The target was a flavin reductase from Micromonospora, possibly a single domain of it. Its binding site consisted mostly of loops, with a few residues supplied by helices.

Target sequence: MSPERAVRPGRPPHTPLRPTWCCRTDGQPWPCGEARLVLRAEYEHNPTGLSVYLAGLMYEAMRDLYHLNPYDAPAPQALFARFLAWTRPRHHPTPTRRSCSHSS

Starting nanobody: QWQLVESGGGLVQAGGSLRLSCTASGFTISPYDVAWYRQTAGNEREWVAFISSRGRPSYAKSVKGRFTISRDNAKNTVYLQMNSLKPEDTAVYYCATLRKRGTDWHGIHWGQGTPVTVSS

Backbone model:
Amino acid sequence: MSPERAVRPGRPPHTPLRPTWCCRTDGQPWPCGEARLVLRAEYEHNPTGLSVYLAGLMYEAMRDLYHLNPYDAPAPQALFARFLAWTRPRHHPTPTRRSCSHSS
Amino acid sequence: QWQLVESGGGLVQAGGSLRLSCTASGFTISPYDVAWYRQTAGNEREWVAFISSRGRPSYAKSVKGRFTISRDNAKNTVYLQMNSLKPEDTAVYYCATLRKRGTDWHGIHWGQGTPVTVSS
């Protein structure tokens, strides 16, 4: 039992508190920054698997958040951006390095 | 300075009542959904209650019927009335602002917590 007792009852991971979907550790909307880093590392060799996993969680979040606040639930596009857009497969936009000196 | 301050915690016997307050300072609480969470020593935080920016409440199964969440936007405050308290309710209670009405999830404010001890 050498570590900071992170195993018990030490440090909760960066997982969502349902039904509000805040990170249980830092209070940010889940997936929080730390959760994204951990998930990227865990799925480093399986990016499609990460997207499928998060799509399932996005569906569950959509249901929970609608039940909490049906009159002002987040738009599906906002939930997609929150859960999935940061995981997209490698698609490189056209580089604009030559013209990225912004003088104004 | 943007702050949430919880208050009203203390020691109470089982079956008693407490009212917790969550007051925003440095910002206006009215457009935010607000939730109460609690954390026992050495365990994970758990959700307790939620109130939308429009005043619609929801509760965890373990507290429904015993706890009541409300808001008073004029006082910039959200309340948690806790009745029929049990020793299992012993925890540090935290409030948090969640989503701001009309926006995506952006920026959450947490309180510092107020301890509640329910003795047998």

All structures were computed, and every verdict on binding came from a prediction, not a measurement. Numbering is sequential along each chain and follows no antibody scheme. Mutations were always in the nanobody, and contact partners belong to the target. Each mutant was built on and compared with the incumbent, the best design so far.

With tryptophan in place of Phe50, alanine in place of Leu98 and isoleucine in place of Arg99, the first mutant scored far below the start. Phe50 had rested on target Leu68 and Leu98 on Thr20 and Cys22, while Arg99 had formed a salt bridge with Asp72. The mutant could not be placed reliably, so its contacts remained unknown.

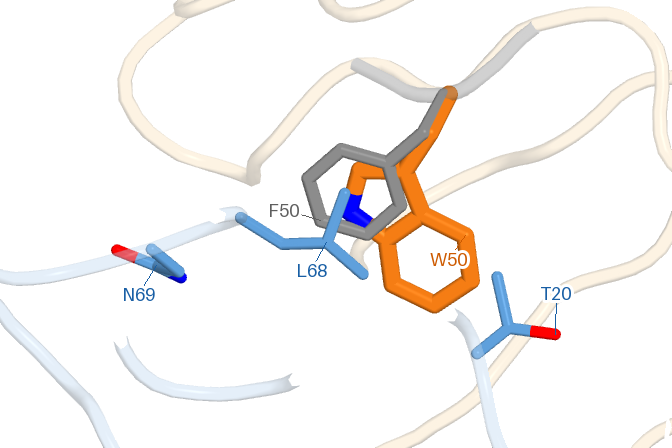
Tryptophan in place of Phe50, overlaid on the earlier pose near target Thr20, Leu68 and Asn69, with the old side chain gray, the new orange and the target blue. These views use one predicted model apiece and draw its polar contacts as dashes; a bond that most other predictions lack is treated as absent in the text.

Tyrosine in place of Trp105 raised computed binding, and this mutant became the incumbent. The CDR3 tryptophan had lain against target Pro29 and Arg82; in a shifted pose, tyrosine met Thr20 and Leu65, a largely nonpolar patch that plausibly suited its ring. The binder's Lys100 also gained a salt bridge to Asp72.

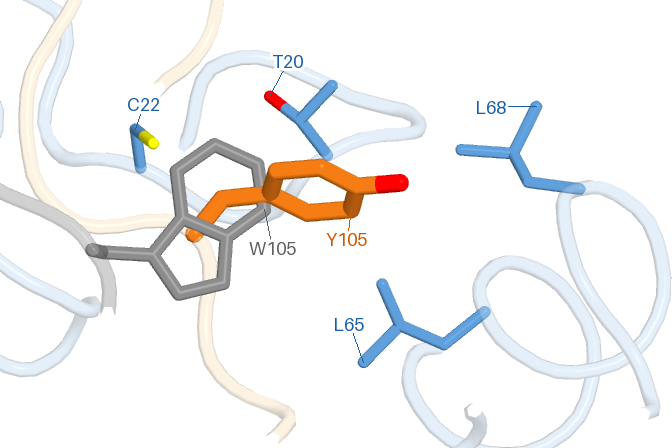
Tyrosine in place of Trp105 near target Thr20, Leu65 and Leu68, with the old binder overlaid on the new pose.

Serine in place of Arg56, with tyrosine in place of His106, strengthened predicted binding, and both were kept. Serine gave up hydrogen bonds to the target backbone at His67 and Leu68, but the binder's Ser58 gained one to Leu68. Either ring at 106 lay against Pro29, so the contacts alone did not show which mutation helped.

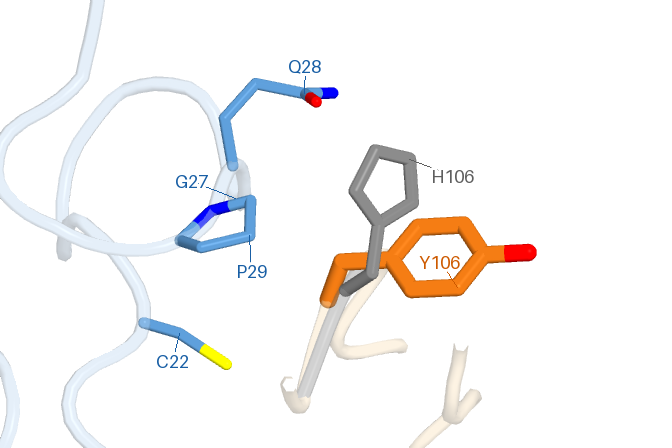
Tyrosine in place of His106, beside target Gly27, Gln28 and Pro29.

A mutant with tyrosine in place of Phe50, arginine in place of Ser58 and phenylalanine in place of Tyr106 scored below the incumbent. Position 58 moved its hydrogen bond from the backbone of target Leu68 to that of His67, and Phe106 stayed on Pro29. Binder residues 50 and 105 both lost interactions with Asn69, a possible source of the decline.

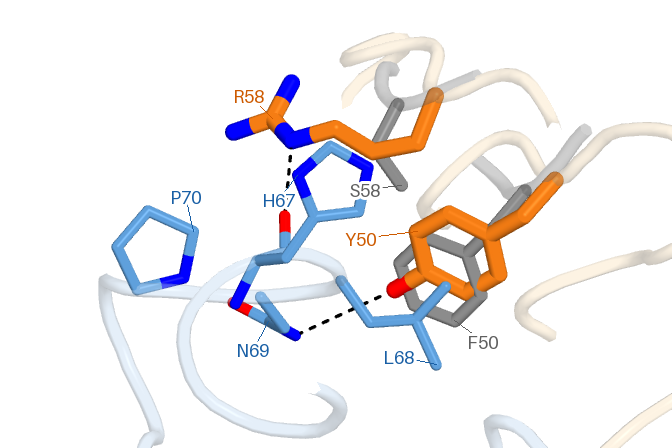
Arginine in place of Ser58 and tyrosine in place of Phe50, with target His67 through Pro70.

With tyrosine in place of Lys100, computed binding fell sharply. Tyrosine touched target Asn69 and Asp72 and hydrogen-bonded to the latter's backbone, but the salt bridge vanished and the pose moved. A neutral ring was apparently a poor substitute for a positive charge beside this carboxylate.

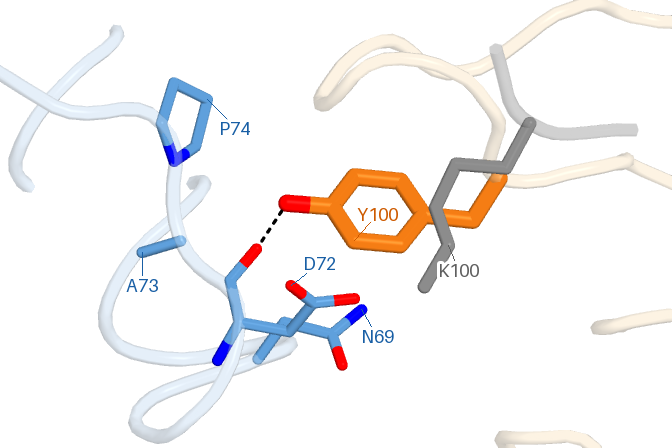
Tyrosine in place of Lys100, near target Asn69 and Asp72.

Threonine in place of Asp33, tyrosine in place of Phe50 and glutamine in place of Gly107 were together expected to hurt. Gln107 added contact with target Cys22, but positions 33 and 50 withdrew from Asn69, and the binder's Ser58 lost its hold on Leu68. Tyr50 had now featured in two setbacks, though never alone.

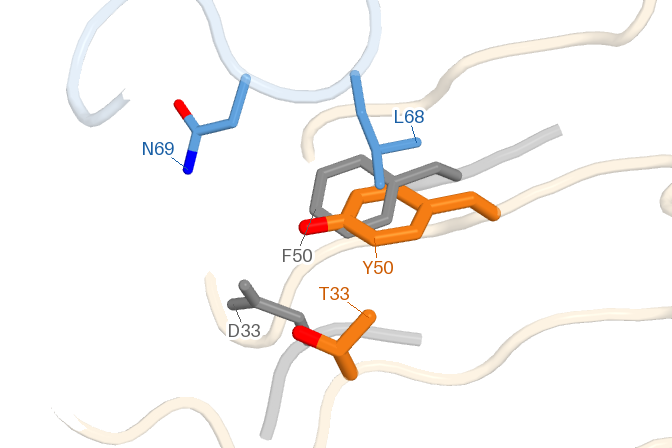
Tyrosine in place of Phe50 and threonine in place of Asp33, by target Leu68 and Asn69.

Leucine in place of Tyr105 and arginine in place of Tyr106 made predicted binding much weaker. Tyr105 had covered target Thr20, Leu65 and Leu68 and hydrogen-bonded to Asn69, while Tyr106 had rested on Pro29. In the altered pose, leucine merely grazed Pro29 and arginine found no lasting partner, suggesting that the rings had anchored CDR3.

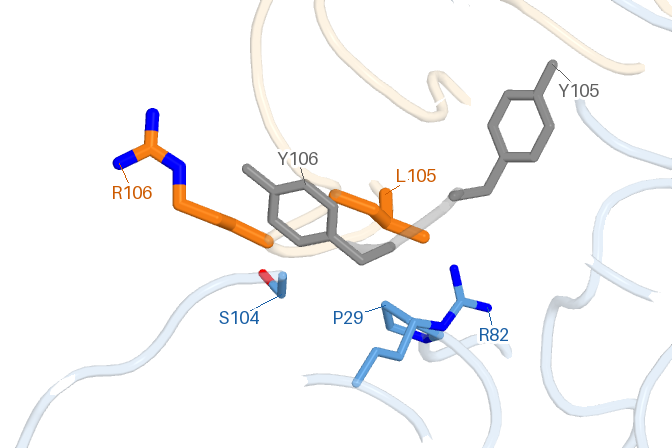
Leucine in place of Tyr105 and arginine in place of Tyr106 near target Pro29 and Arg82, with the old binder overlaid on the new pose.

The next mutant, with leucine in place of Ser58, glutamate in place of Asp104 and valine in place of Tyr105, scored far below the incumbent. Leucine lacked serine's hydrogen bond to target Leu68, and glutamate, despite its charge, lost the salt bridge to Arg82. Valine lay on Pro29, perhaps too short to span the patch that tyrosine had covered.

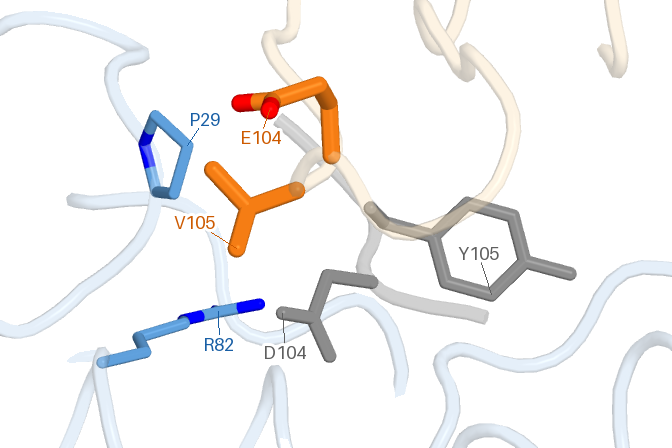
Valine in place of Tyr105 and glutamate in place of Asp104 near target Pro29 and Arg82, with the old binder overlaid on the new pose.

Glycine in place of Ser56, phenylalanine in place of Tyr59 and aspartate in place of Gly107 left computed binding about level and were not kept. Ser56 and Tyr59 had only brushed the target. The hydrogen bond from 107 to target Gly27 survived, presumably because it joined two backbones.

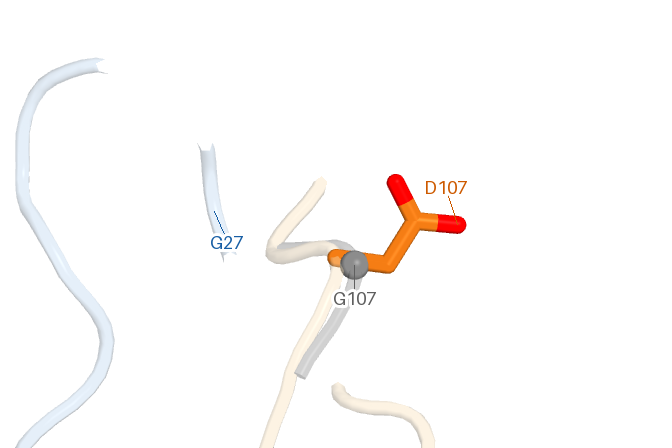
Aspartate in place of Gly107, beside target Gly27.

With tryptophan in place of Tyr105 and glycine in place of Ile108, predicted binding was far weaker. Tryptophan reached target Thr20, Leu65 and Leu68 this time, but lacked tyrosine's hydrogen bond to Asn69. Ile108 had only skimmed Leu17 and Gly27, yet a flexible glycine there may have loosened the loop. The two effects could not be separated.

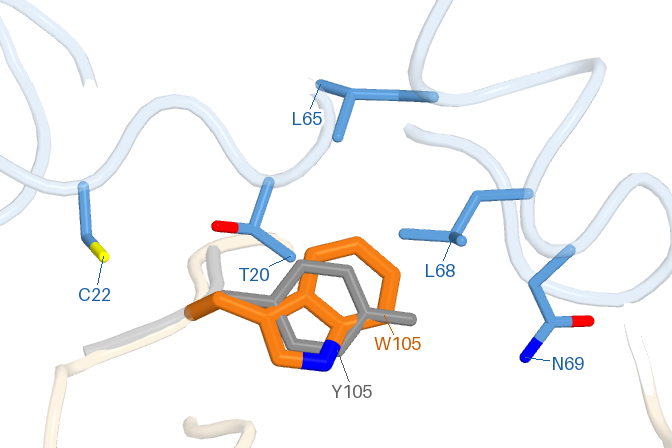
Tryptophan in place of Tyr105, among target Thr20, Leu65, Leu68 and Asn69.

Histidine in place of Tyr106 lowered computed binding. It kept the contact with target Pro29 and even added a hydrogen bond to Gln28. This lone reversion showed that tyrosine itself was favored, possibly because its larger ring covered the proline better.

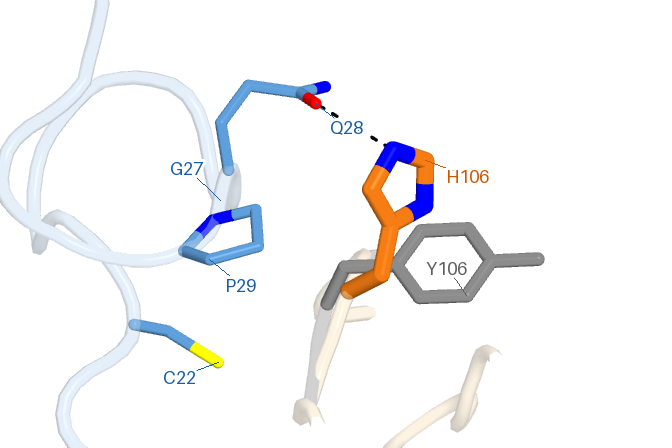
Histidine in place of Tyr106, near target Gln28 and Pro29.

Histidine in place of Thr103, with alanine in place of Asp104, scored about the same as the incumbent, which was retained. Histidine added hydrogen bonds to target Asp72, while alanine stayed on Pro29 but gave up the salt bridge to Arg82. Gain and loss may have cancelled, or neither mattered much.

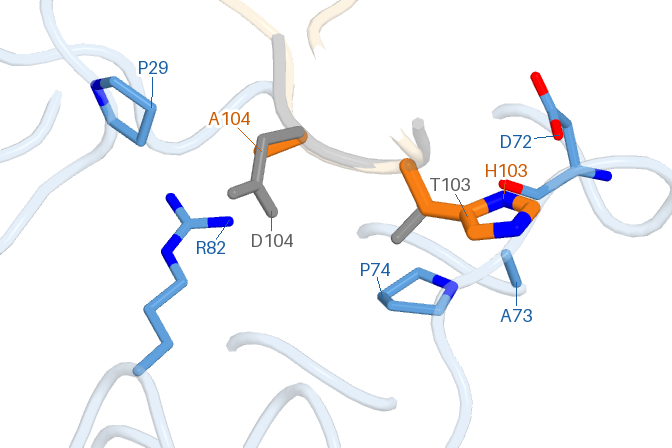
Histidine in place of Thr103 and alanine in place of Asp104, with target Pro29, Asp72 and Arg82.

Arginine in place of Ser56, phenylalanine in place of Leu98 and leucine in place of Gly107 sent computed binding up, giving a new incumbent with a shifted pose. Leu98 had touched only target Thr20, whereas phenylalanine also reached Leu17 and Cys22. Leu107 settled against Cys22 and Gly27 while keeping the backbone bond, and Arg56 regained its bonds to His67 and Leu68. Fuller burial of the nonpolar surface around Cys22 probably contributed, although no mutation was tested alone.

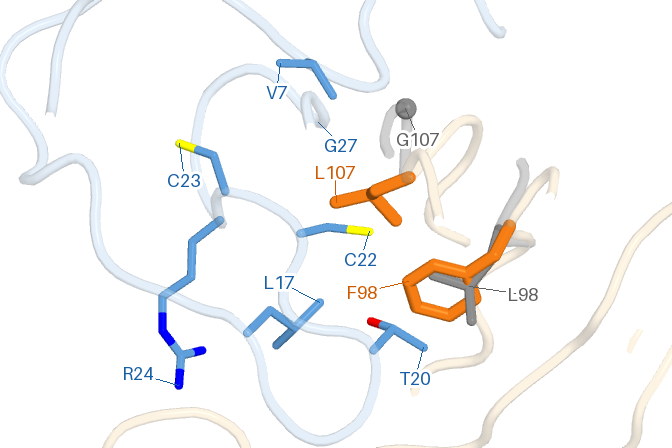
Leucine in place of Gly107 and phenylalanine in place of Leu98 near target Leu17, Thr20, Cys22 and Gly27, with the old binder overlaid on the new pose.

Tryptophan in place of Phe98 and isoleucine in place of Leu107 were expected to hurt badly. Both retained the same target partners, so the contacts did not explain the drop. The bulkier ring or the branch nearer the backbone may have fitted poorly.

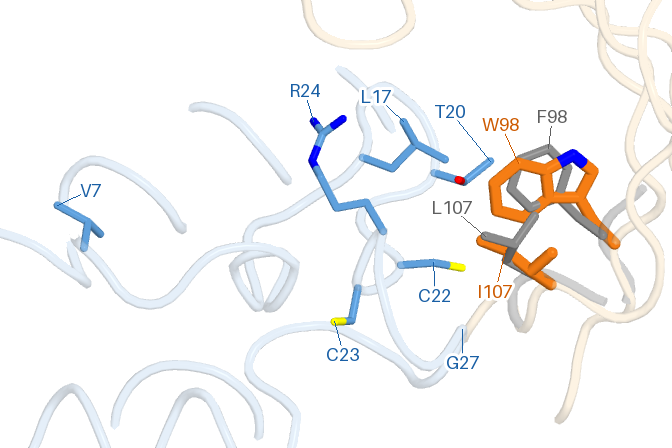
Isoleucine in place of Leu107 and tryptophan in place of Phe98, around target Leu17, Thr20, Cys22 and Gly27.

Asparagine in place of Tyr59 and aspartate in place of Leu107 weakened predicted binding. Position 59 remained marginal, while Asp107 kept the backbone bond but no longer packed against target Cys22 and Gly27. Since aspartate had seemed harmless when it replaced glycine, the likelier cost was the loss of leucine's hydrophobic contact.

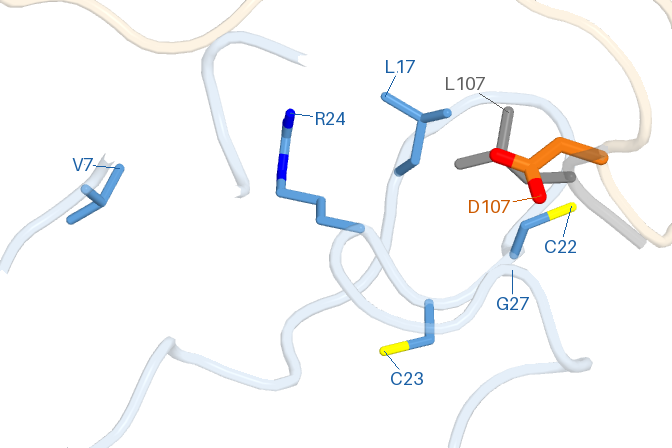
Aspartate in place of Leu107, by target Cys22 and Gly27.

A mutant carrying glutamine in place of Phe50, glycine in place of Ser58 and lysine in place of Tyr106 scored below the incumbent. Glutamine held target Leu68 but lost Thr20, and lysine held Gln28 but lost Pro29. Ser58 had by then made little contact, which pointed toward the missing rings.

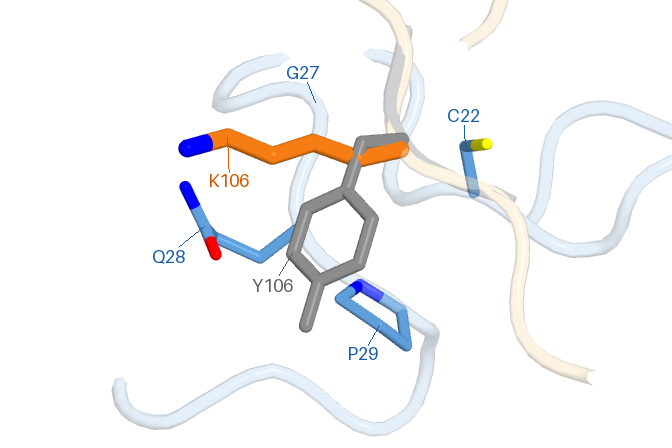
Lysine in place of Tyr106, beside target Gln28 and Pro29.

The best design overall therefore carried phenylalanine in place of Leu98, tyrosine in place of both Trp105 and His106, and leucine in place of Gly107, with Arg56 restored. It scored far above the start, and its interface was modelled with confidence.

Final nanobody: QWQLVESGGGLVQAGGSLRLSCTASGFTISPYDVAWYRQTAGNEREWVAFISSRGRPSYAKSVKGRFTISRDNAKNTVYLQMNSLKPEDTAVYYCATFRKRGTDYYLIHWGQGTPVTVSS

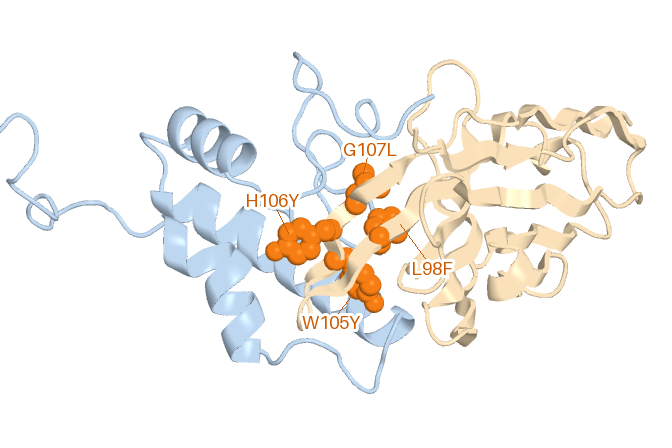
The final complex, with the target pale blue, the binder pale orange and side chains that differ from the start as orange spheres.

The predictions favored a CDR3 that covered the target's nonpolar surfaces: Phe98 on Leu17, Thr20 and Cys22; Tyr105 on Thr20, Leu65 and Leu68; Tyr106 on Gln28 and Pro29; and Leu107 on Cys22, with its backbone bonded to Gly27. They also favored a positive charge at 100, facing target Asp72. Outside that loop, the binder's Phe50 covered Leu68, its Arg56 and Tyr37 bonded to target backbone, and its Glu44 paired with Arg24. The clearest changes to avoid were tyrosine at 100 and histidine at 106. On evidence from combined mutations only, the predictions also disfavored aliphatic residues at 105, replacement of Phe50, glycine at 108, aspartate in place of Leu107, and tryptophan at 98 together with isoleucine at 107.